# Shaping a nanobody against a Streptomyces HxlR-type protein

The target, an HTH hxlR-type domain-containing protein from Streptomyces: MTTLSPSEVQHACSLLSAPALMRLITEIDDNGPIPSRGLGRTLADLPAQHLRHTAEQARALGLVRHRPGVGLTLTTSGSHLADLYDAMARWARRHAYPAPVCDFTSRIQHTLALLADPPVPVSQADAQAHAAGSPTSAEATEDALAGPRDLLHEWLHTNPQVIPDVDHELAA

The starting binder, a nanobody (VHH): QLQLVESGGGLVQAGGSLRLSCTASGSSNYMAWFRQGPGKEREFVAYIFVLLGFTYYADSVKGRFTISRDNAKNTLYLQMNSLKSEDTAVYYCAADPYGSVFAEVWGKGTRVTVSS

Structure prediction before any mutation:
């Protein structure tokens, strides 16, 4: 069993936080397959170069695929990522995180940032408070995040392709 | 529109240090430094996802260069230590507002010359 390092999780979360990726995955999840020649029309709010790079990236990561006669669809991994995004957005809205009024992208980006941190370890102070039978503020926050954190970790374990090789460089 | 302006380049002796700055007219969570040496293709140097503070470096600069961001000043930095002659290049600040792994916005660059 391979345990993901904090750096690997952080790198994956930076990738999953991309506004263009969220836009593509959630568009297909919400509205169904994108017709073969309709990508630019469907996602006209994205500049063409960004749309092309995002679609290529999503395909290379195994999140979308082209189905002849149907168009661009989510794979099982892509559909599960959409579920993960929804779970994080729901959690963020319930907790007014990062703010009471906030857009979908920001809620997910900030929630991924929170989940990318290692679970709060039992500190000496936390251990003493726990022995007294009162959960600490950190323990209460972690309990609320358990659902989204489990979904993220499960998804990452089933999608190792989003954990880049340490020698991989970002393209210009 | 987002605009990036680099500064801090100059002439420095091998083994020395230099700090580059990049002032942005707006915000982007995905920012990077690239460089182009004489007669070479542009190459990646360092990357930051601002929200997490996650950073990633090219092998050639790891341990010597540090990318950072001052959110209050909306300024990206590249601290370059233990400089070598092969670090001589024009250094570019770049941003990718959509996180698509495509650097859309570029500064004009700042020249760094490392003398032996």
């Amino acid at each position: 069993m391979t345990t993901l390092s904090p750096s690997e999780v952080q790198h994956a979360c930076s990738l999953l936080s991309a506004p263009a990726l969220m836009r593509l995955i959630t568009e297909i999840d919400d509205n169904g397959p994108i017709p073969s020649r309709g990508l630019g029309r469907t996602l006209a709010d994205l500049p063409a170069q960004h749309l092309r790079h995002t679609a290529e990236q999503a395909r290379a990561l195994g999140l979308v695929r082209h189905r002849p006669g149907v168009g661009l669809t989510l794979t099982t991994s892509g559909s599960h990522l959409a579920d993960l995004y929804d779970a994080m957005a729901r959690w963020a809205r319930r907790h007014a995180y990062p703010a009471p009024v906030c857009d979908f992208t920001s809620r997910i980006q900030h929630t991924l940032a929170l989940l990318a941190d290692p679970p709060v370890p039992v500190s000496q102070a936390d251990a003493q408070a726990h022995a007294a039978g009162s959960p600490t503020s950190a323990e209460a926050t972690e309990d609320a995040l358990a659902g989204p954190r489990d979904l993220l970790h499960e998804w990452l374990h089933t999608n190792p392709q989003v954990i880049p090789d340490v020698d991989h460089e970002l393209a210009a | 529109q987002l605009q990036l302006v680099e500064s801090g380049g100059g002439l420095v002796q091998a083994g020395g240090s230099l700090r580059l700055s990049c002032t942005a007219s707006g915000s982007s969570n995905y920012m990077a430094w690239f460089r182009q040496g004489p007669g070479k293709e542009r190459e990646f140097v360092a990357y930051i996802f601002v929200l997490l503070g996650f950073t990633y470096y090219a092998d050639s600069v790891k341990g010597r260069f540090t990318i950072s961001r001052d959110n209050a000043k909306n300024t990206l930095y590249l601290q370059m230590n233990s400089l070598k002659s092969e670090d001589t290049a024009v250094y570019y600040c770049a941003a990718d507002p959509y996180g698509s792994v495509f650097a859309e916005v570029w500064g004009k660059g700042t020249r760094v010359t490392v003398s032996s």

The site spans the target's helical stretches around Gln10 to Ala20, Gln49 to His53 and Gln109 to Ala116, plus the loop carrying Leu46 and Pro47. The starting binder also touches the target's C-terminal tail. Numbering runs sequentially along each chain and follows no antibody scheme.

The structures and the effects on binding are computed estimates, and none has been measured. Each variant is made from, and compared with, the best design so far, called the reference.

## Along the target's helices

Binder Leu51 rests against target Gln109, His110 and Ala113, while binder Pro97 only grazes target Pro19 and His50. What would you expect if L51N and P97S were applied together?

Result: Expect much weaker binding. No reliable placement on the target emerges. Asparagine may suit the leucine's contact poorly, or losing proline may slacken CDR3, the binder's third binding loop, but the two effects cannot be separated. The starting design remains the reference.

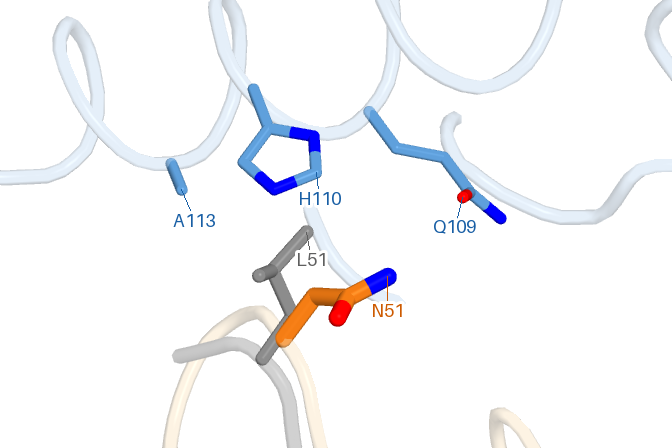
L51N laid onto the reference pose, with the old side chain gray, the new one orange, and target Gln109, His110 and Ala113 blue. Each close-up shows one of several predicted models, with close polar atoms joined by dashes; some don't hold up in repeat predictions, and the text doesn't count them.

Binder Phe102 lies against target Gln49, His50 and His53, and binder Glu104 touches and hydrogen-bonds to the same His50. Would you expect F102N with E104S to loosen the binder's hold?

Result: Yes, the predicted hold loosens greatly, and both swaps are dropped. The variant has no dependable binding position. Two short polar side chains probably cover the His50 helix poorly, though either swap could be responsible.

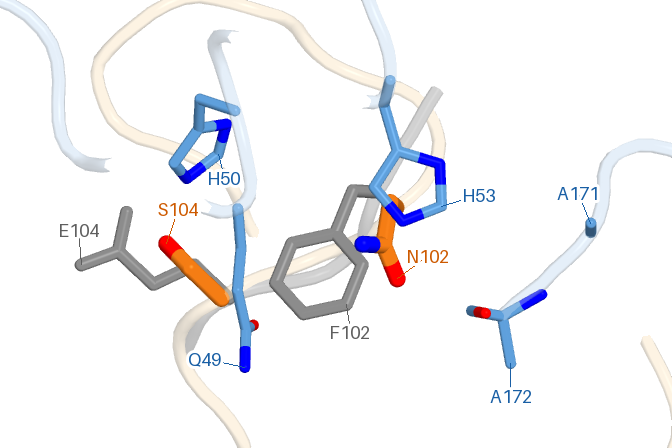
F102N and E104S on the reference pose, beside target Gln49, His50 and His53.

Binder Phe54 leans on target Gln10 and His11. Does the F54S variant still hold onto the target as well as before?

Result: Yes, and it is predicted to hold better. Ser54 hydrogen-bonds to the backbone of target Gln10, although binder Tyr30 loses its packing against target Ser14. A small hydroxyl group seems to suit this helix better than a bulky ring. F54S joins the reference.

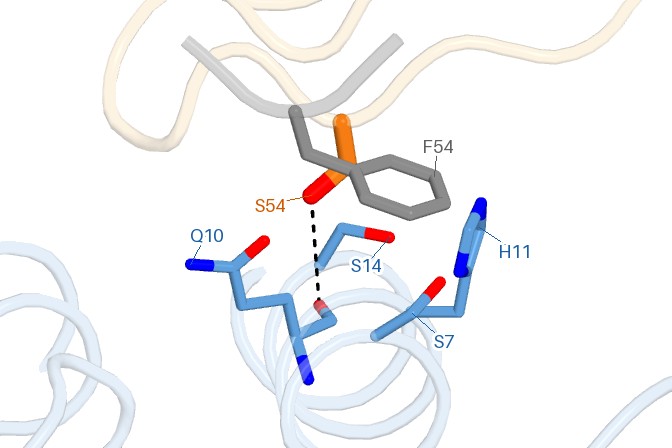
F54S beside target Ser7, Gln10, His11 and Ser14.

## The start of the binder's CDR3

Binder Asp96 makes only glancing contact with target His50 and Leu170. Does D96G strengthen the binder's hold?

Result: No, predicted binding gets far weaker, with no settled placement, so Asp96 stays. Its sparse contacts do not explain the loss. It may support the shape of its own loop, which glycine would make more flexible.

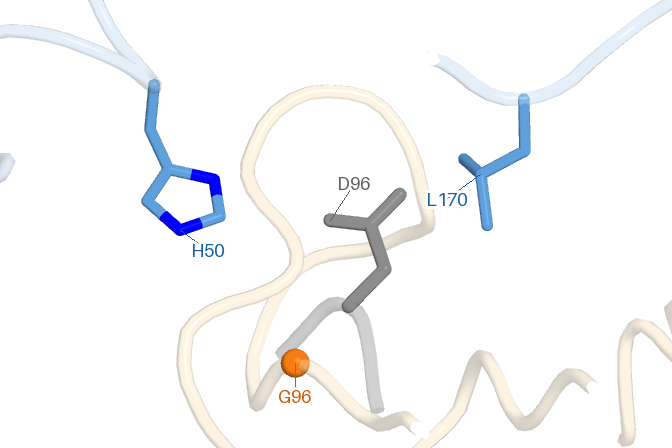
D96G on the reference pose, near target His50 and Leu170.

Binder Tyr98 packs against target Leu46, Pro47 and His50, and its backbone hydrogen-bonds to that of target Ala20. Binder Leu51 meets target Gln109, His110 and Ala113. Is the variant with L51I and Y98A an improvement or a regression?

Result: A large predicted regression, and neither swap is kept. The complex cannot be modelled with confidence. Isoleucine preserves hydrophobic character whereas alanine removes a whole ring, so Y98A is the likelier cause, but this pair alone cannot show that.

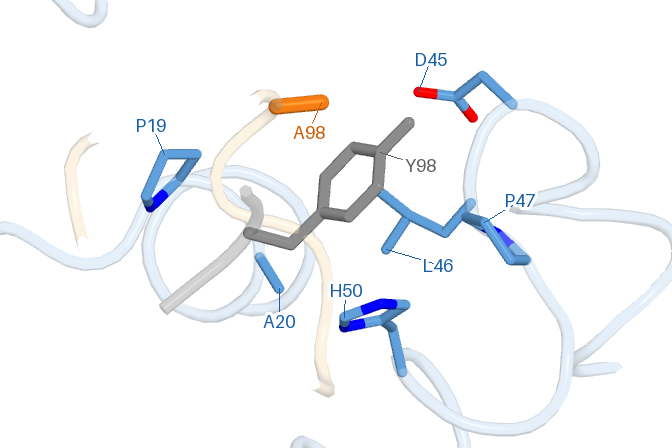
Y98A on the reference pose, with target Ala20, Leu46, Pro47 and His50.

In the reference, binder Tyr98 still spans target Ala20, Leu46, Pro47 and His50. What would you expect from Y98A alone?

Result: Expect far weaker binding, again without a trustworthy placement. This swap is enough to do the damage, which leaves the effect of L51I unknown. Alanine can still form backbone hydrogen bonds, so the missing ring is probably what matters. Tyr98 stays.

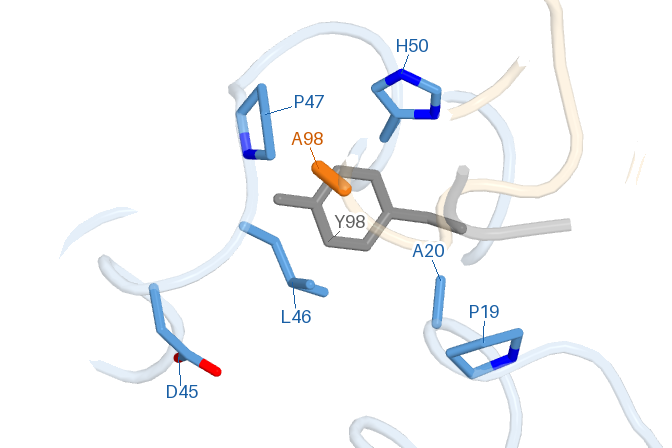
Y98A on the reference pose, near target Pro19, Ala20, Asp45, Leu46, Pro47 and His50.

## Around target Gln10 and His50

Binder Leu52 touches target Gln10, Cys13, Ala113 and Ala116, and binder Ser54 bonds to the backbone of that Gln10. Would you expect L52V with S54T to loosen the hold?

Result: No, the modelled hold tightens, and both swaps enter the reference. Val52 keeps the leucine's partners except Cys13, while binder Leu51 loses touch with target Ala113. Binder Thr54 retains the hydrogen bond and adds packing against target His11 and Ser14. Its extra methyl group may improve the fit, but the credit belongs to the pair.

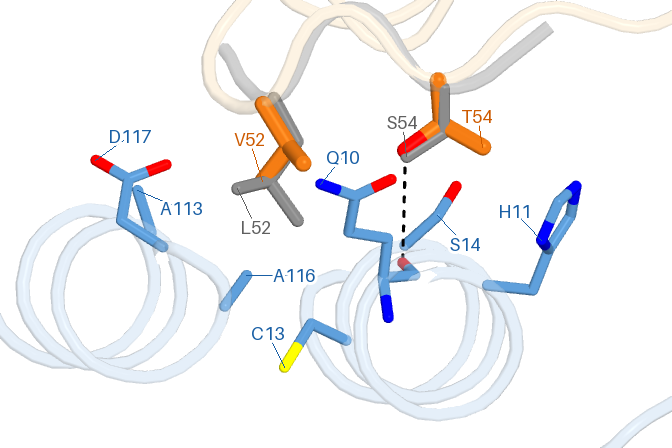
L52V and S54T among target Gln10, His11, Cys13, Ser14, Ala113 and Ala116.

Binder Ala103 sits against target Leu170 and shares a backbone hydrogen bond with target Ala171. Does the A103R variant hold on as well as before?

Result: No, it is predicted to hold far less well and is set aside. Its position on the target becomes uncertain. A long, charged side chain may be hard to accommodate where only a methyl group sits in the reference.

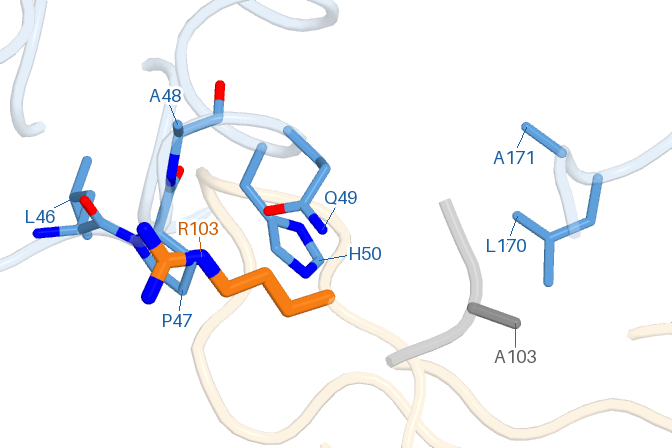
A103R on the reference pose, near target Leu46 to His50, Leu170 and Ala171.

Binder Tyr98 has its backbone bond to target Ala20 and its contacts with target Leu46, Pro47 and His50. Does Y98L strengthen the hold?

Result: No, computed binding is much weaker, and no convincing complex forms. With both alanine and leucine faring badly, a hydrophobic side chain alone seems insufficient. Tyrosine's flat ring, its reach or its hydroxyl may be needed, and the reference keeps it.

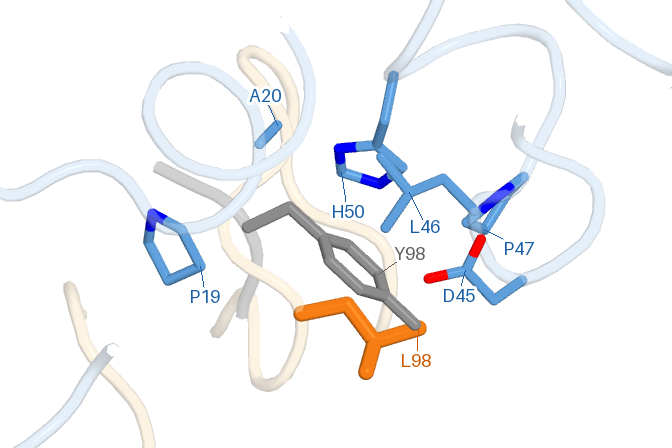
Y98L on the reference pose, facing target Ala20, Leu46, Pro47 and His50.

Binder Ser100 touches target His50 and hydrogen-bonds to it. In terms of binding, is S100L an improvement or a regression over the reference?

Result: A predicted improvement, and S100L is carried forward. Leu100 settles against target Ala18, Leu21 and Thr54, and its backbone bonds to target His53. The backbones of binder Thr55 and Gly99 gain hydrogen bonds to target His11 and His50, respectively. Meanwhile, binder Phe44, Val101 and Phe102 lose contacts with the target's tail. Filling a largely nonpolar patch probably outweighs both those losses and the serine's hydrogen bond.

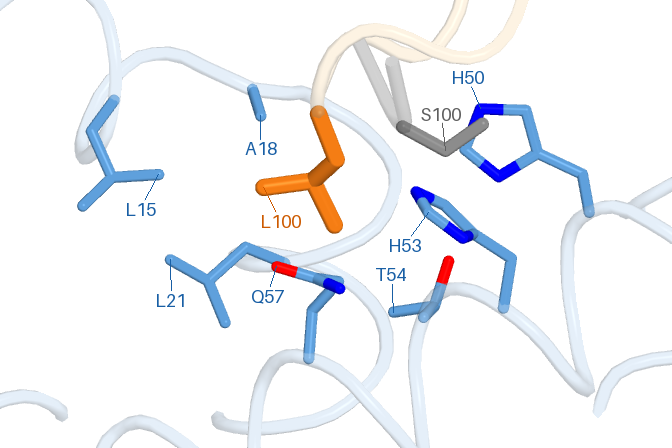
S100L among target Leu15, Ala18, Leu21, His50, His53 and Thr54.

## The binder's framework and neighbouring loops

Binder Tyr47, in the framework, now has no consistent contact with the target, and binder Asp96 just brushes target His50. What would you expect from Y47W together with D96S?

Result: Expect a steep drop in binding, with no clear docking position. Both swaps are discarded. Direct contacts offer no explanation. A structural role for Asp96 would fit both this variant and D96G, but the larger tryptophan could also be responsible.

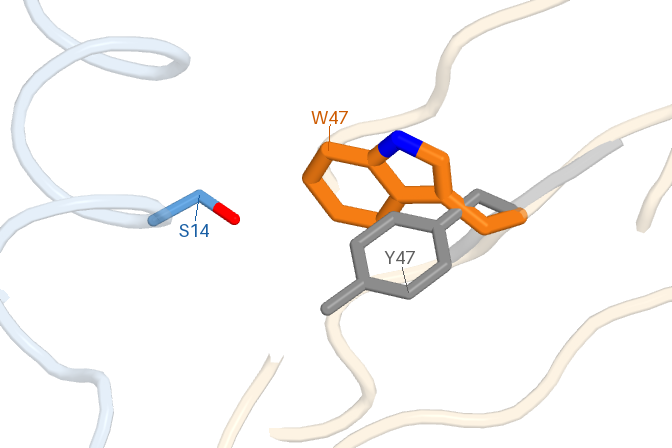
Y47W on the reference pose, with target Ser14.

Binder Thr54 bonds to the backbone of target Gln10 and nestles against target Gln10, His11 and Ser14. Would you expect T54F to loosen the hold?

Result: Yes, the predicted hold loosens sharply, so threonine stays. Phe54 touches target Gln10 and His11 but lacks the hydrogen bond and the Ser14 contact. Binder Thr55 also loses its bond to target His11, although binder Leu100 gains contact with target Leu15. As F54S suggests, a ring seems a poor substitute for a hydroxyl close to this helix.

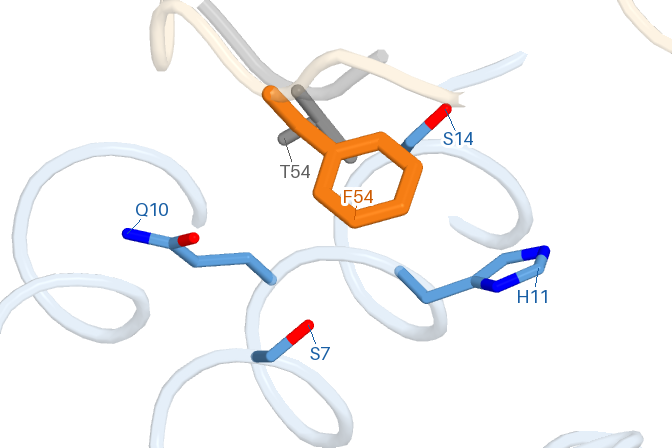
T54F beside target Ser7, Gln10, His11 and Ser14.

Binder Phe102 covers target Gln49, His50 and His53. Does the F102R variant still hold on as well as the reference?

Result: No, its expected hold is far poorer, and it cannot be placed reliably. Phe102 stays. Arginine is large too, so bulk alone appears inadequate. A neutral aromatic face probably suits the two histidines better, which also fits the variant containing F102N.

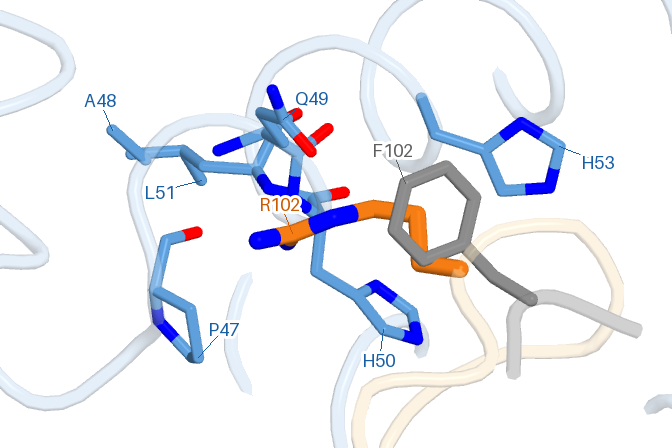
F102R on the reference pose, beside target Gln49, His50 and His53.

The backbone of binder Gly99 hydrogen-bonds to target His50. Does G99Q strengthen the hold?

Result: No, modelled binding weakens greatly and the arrangement of the complex is unclear, so glycine remains. There may be little room for a side chain here, or the loop may need a backbone bend that glycine adopts most easily.

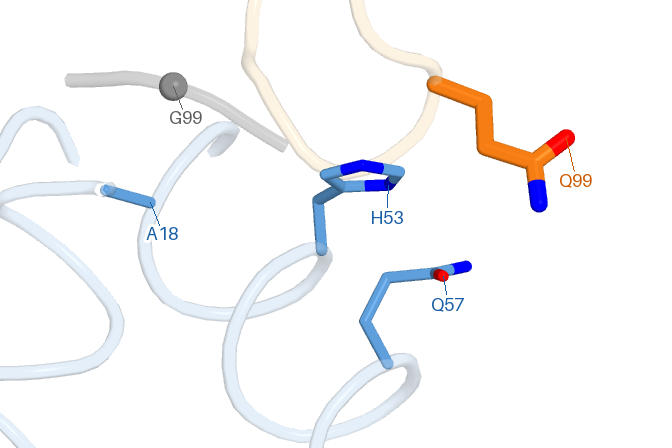
G99Q on the reference pose, near target Ala18, His53 and Gln57.

Binder Tyr47 still lacks a lasting partner on the target. Is Y47R an improvement or a regression?

Result: A large predicted regression, with no well-defined binding position, and the reference is unchanged. The contacts do not account for it. Tyrosine may help support the nanobody's own loops, which would also be consistent with the variant containing Y47W.

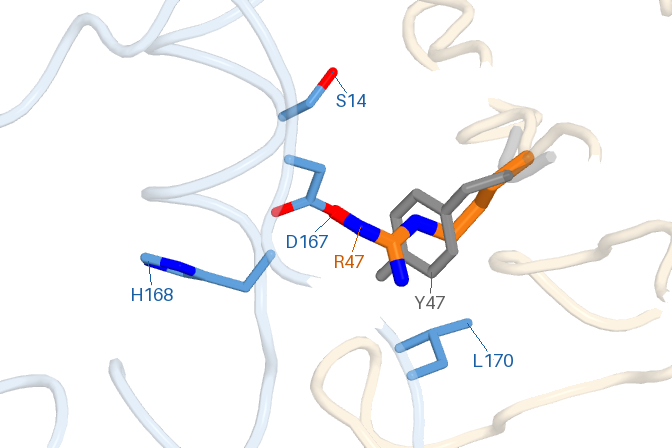
Y47R with target Ser14, Asp167, His168 and Leu170.

Binder Thr54 fits against target Gln10, His11 and Ser14 while bonding to the Gln10 backbone. What would you expect if T54Q were applied?

Result: Expect much weaker binding, with no secure placement, so threonine is kept. Glutamine can donate hydrogen bonds, but its longer side chain probably overshoots the spot that serine and threonine reach. Size seems to matter as well as polarity.

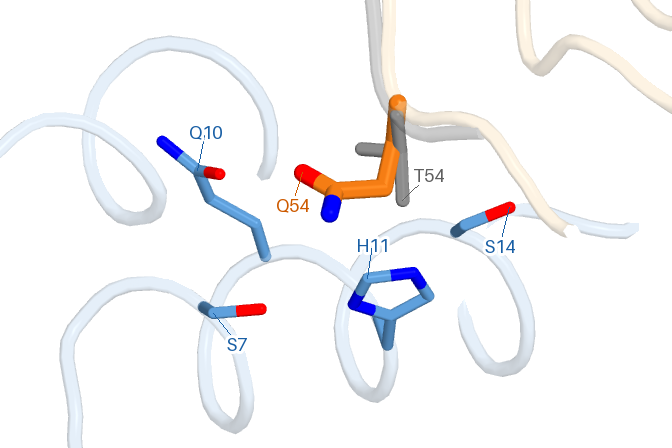
T54Q on the reference pose, beside target Ser7, Gln10, His11 and Ser14.

## The whole interface

The best design overall: QLQLVESGGGLVQAGGSLRLSCTASGSSNYMAWFRQGPGKEREFVAYIFVLVGTTYYADSVKGRFTISRDNAKNTLYLQMNSLKSEDTAVYYCAADPYGLVFAEVWGKGTRVTVSS

It differs from the start by L52V, F54T and S100L. It is predicted to bind far better than the starting design, and its interface is modelled with confidence.

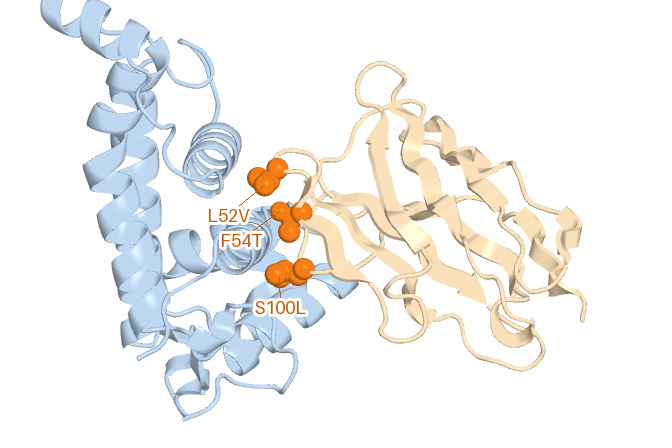
The whole final complex, with the target pale blue, the binder pale orange and the side chains that differ from the start as orange spheres.

## What this target wants from a binder

The predictions favor a CDR3 that closely covers the surface around target His50. That means tyrosine at binder position 98, glycine at 99, phenylalanine at 102, and a hydrophobic leucine at 100 reaching target Ala18, Leu21 and Thr54. Binder Glu104 adds contact with target Pro47 and His50, though it is never varied alone.

Against the target's Gln10 helix, they favor a small hydroxyl-bearing side chain at binder position 54, with the best result from threonine paired with a compact, nonpolar valine at 52. Binder Tyr30 and Phe49 meet the stretch from target Ser14 to Ala18, and binder Asn29 and Leu51 reach target Gln109, but their individual contributions are untested.

The predictions argue against bulky or long side chains at binder position 54, removing the rings at 98 or 102, glutamine at 99, and arginine at 103. They also favor keeping binder Tyr47 and Asp96, since a residue with little direct contact can still be costly to replace.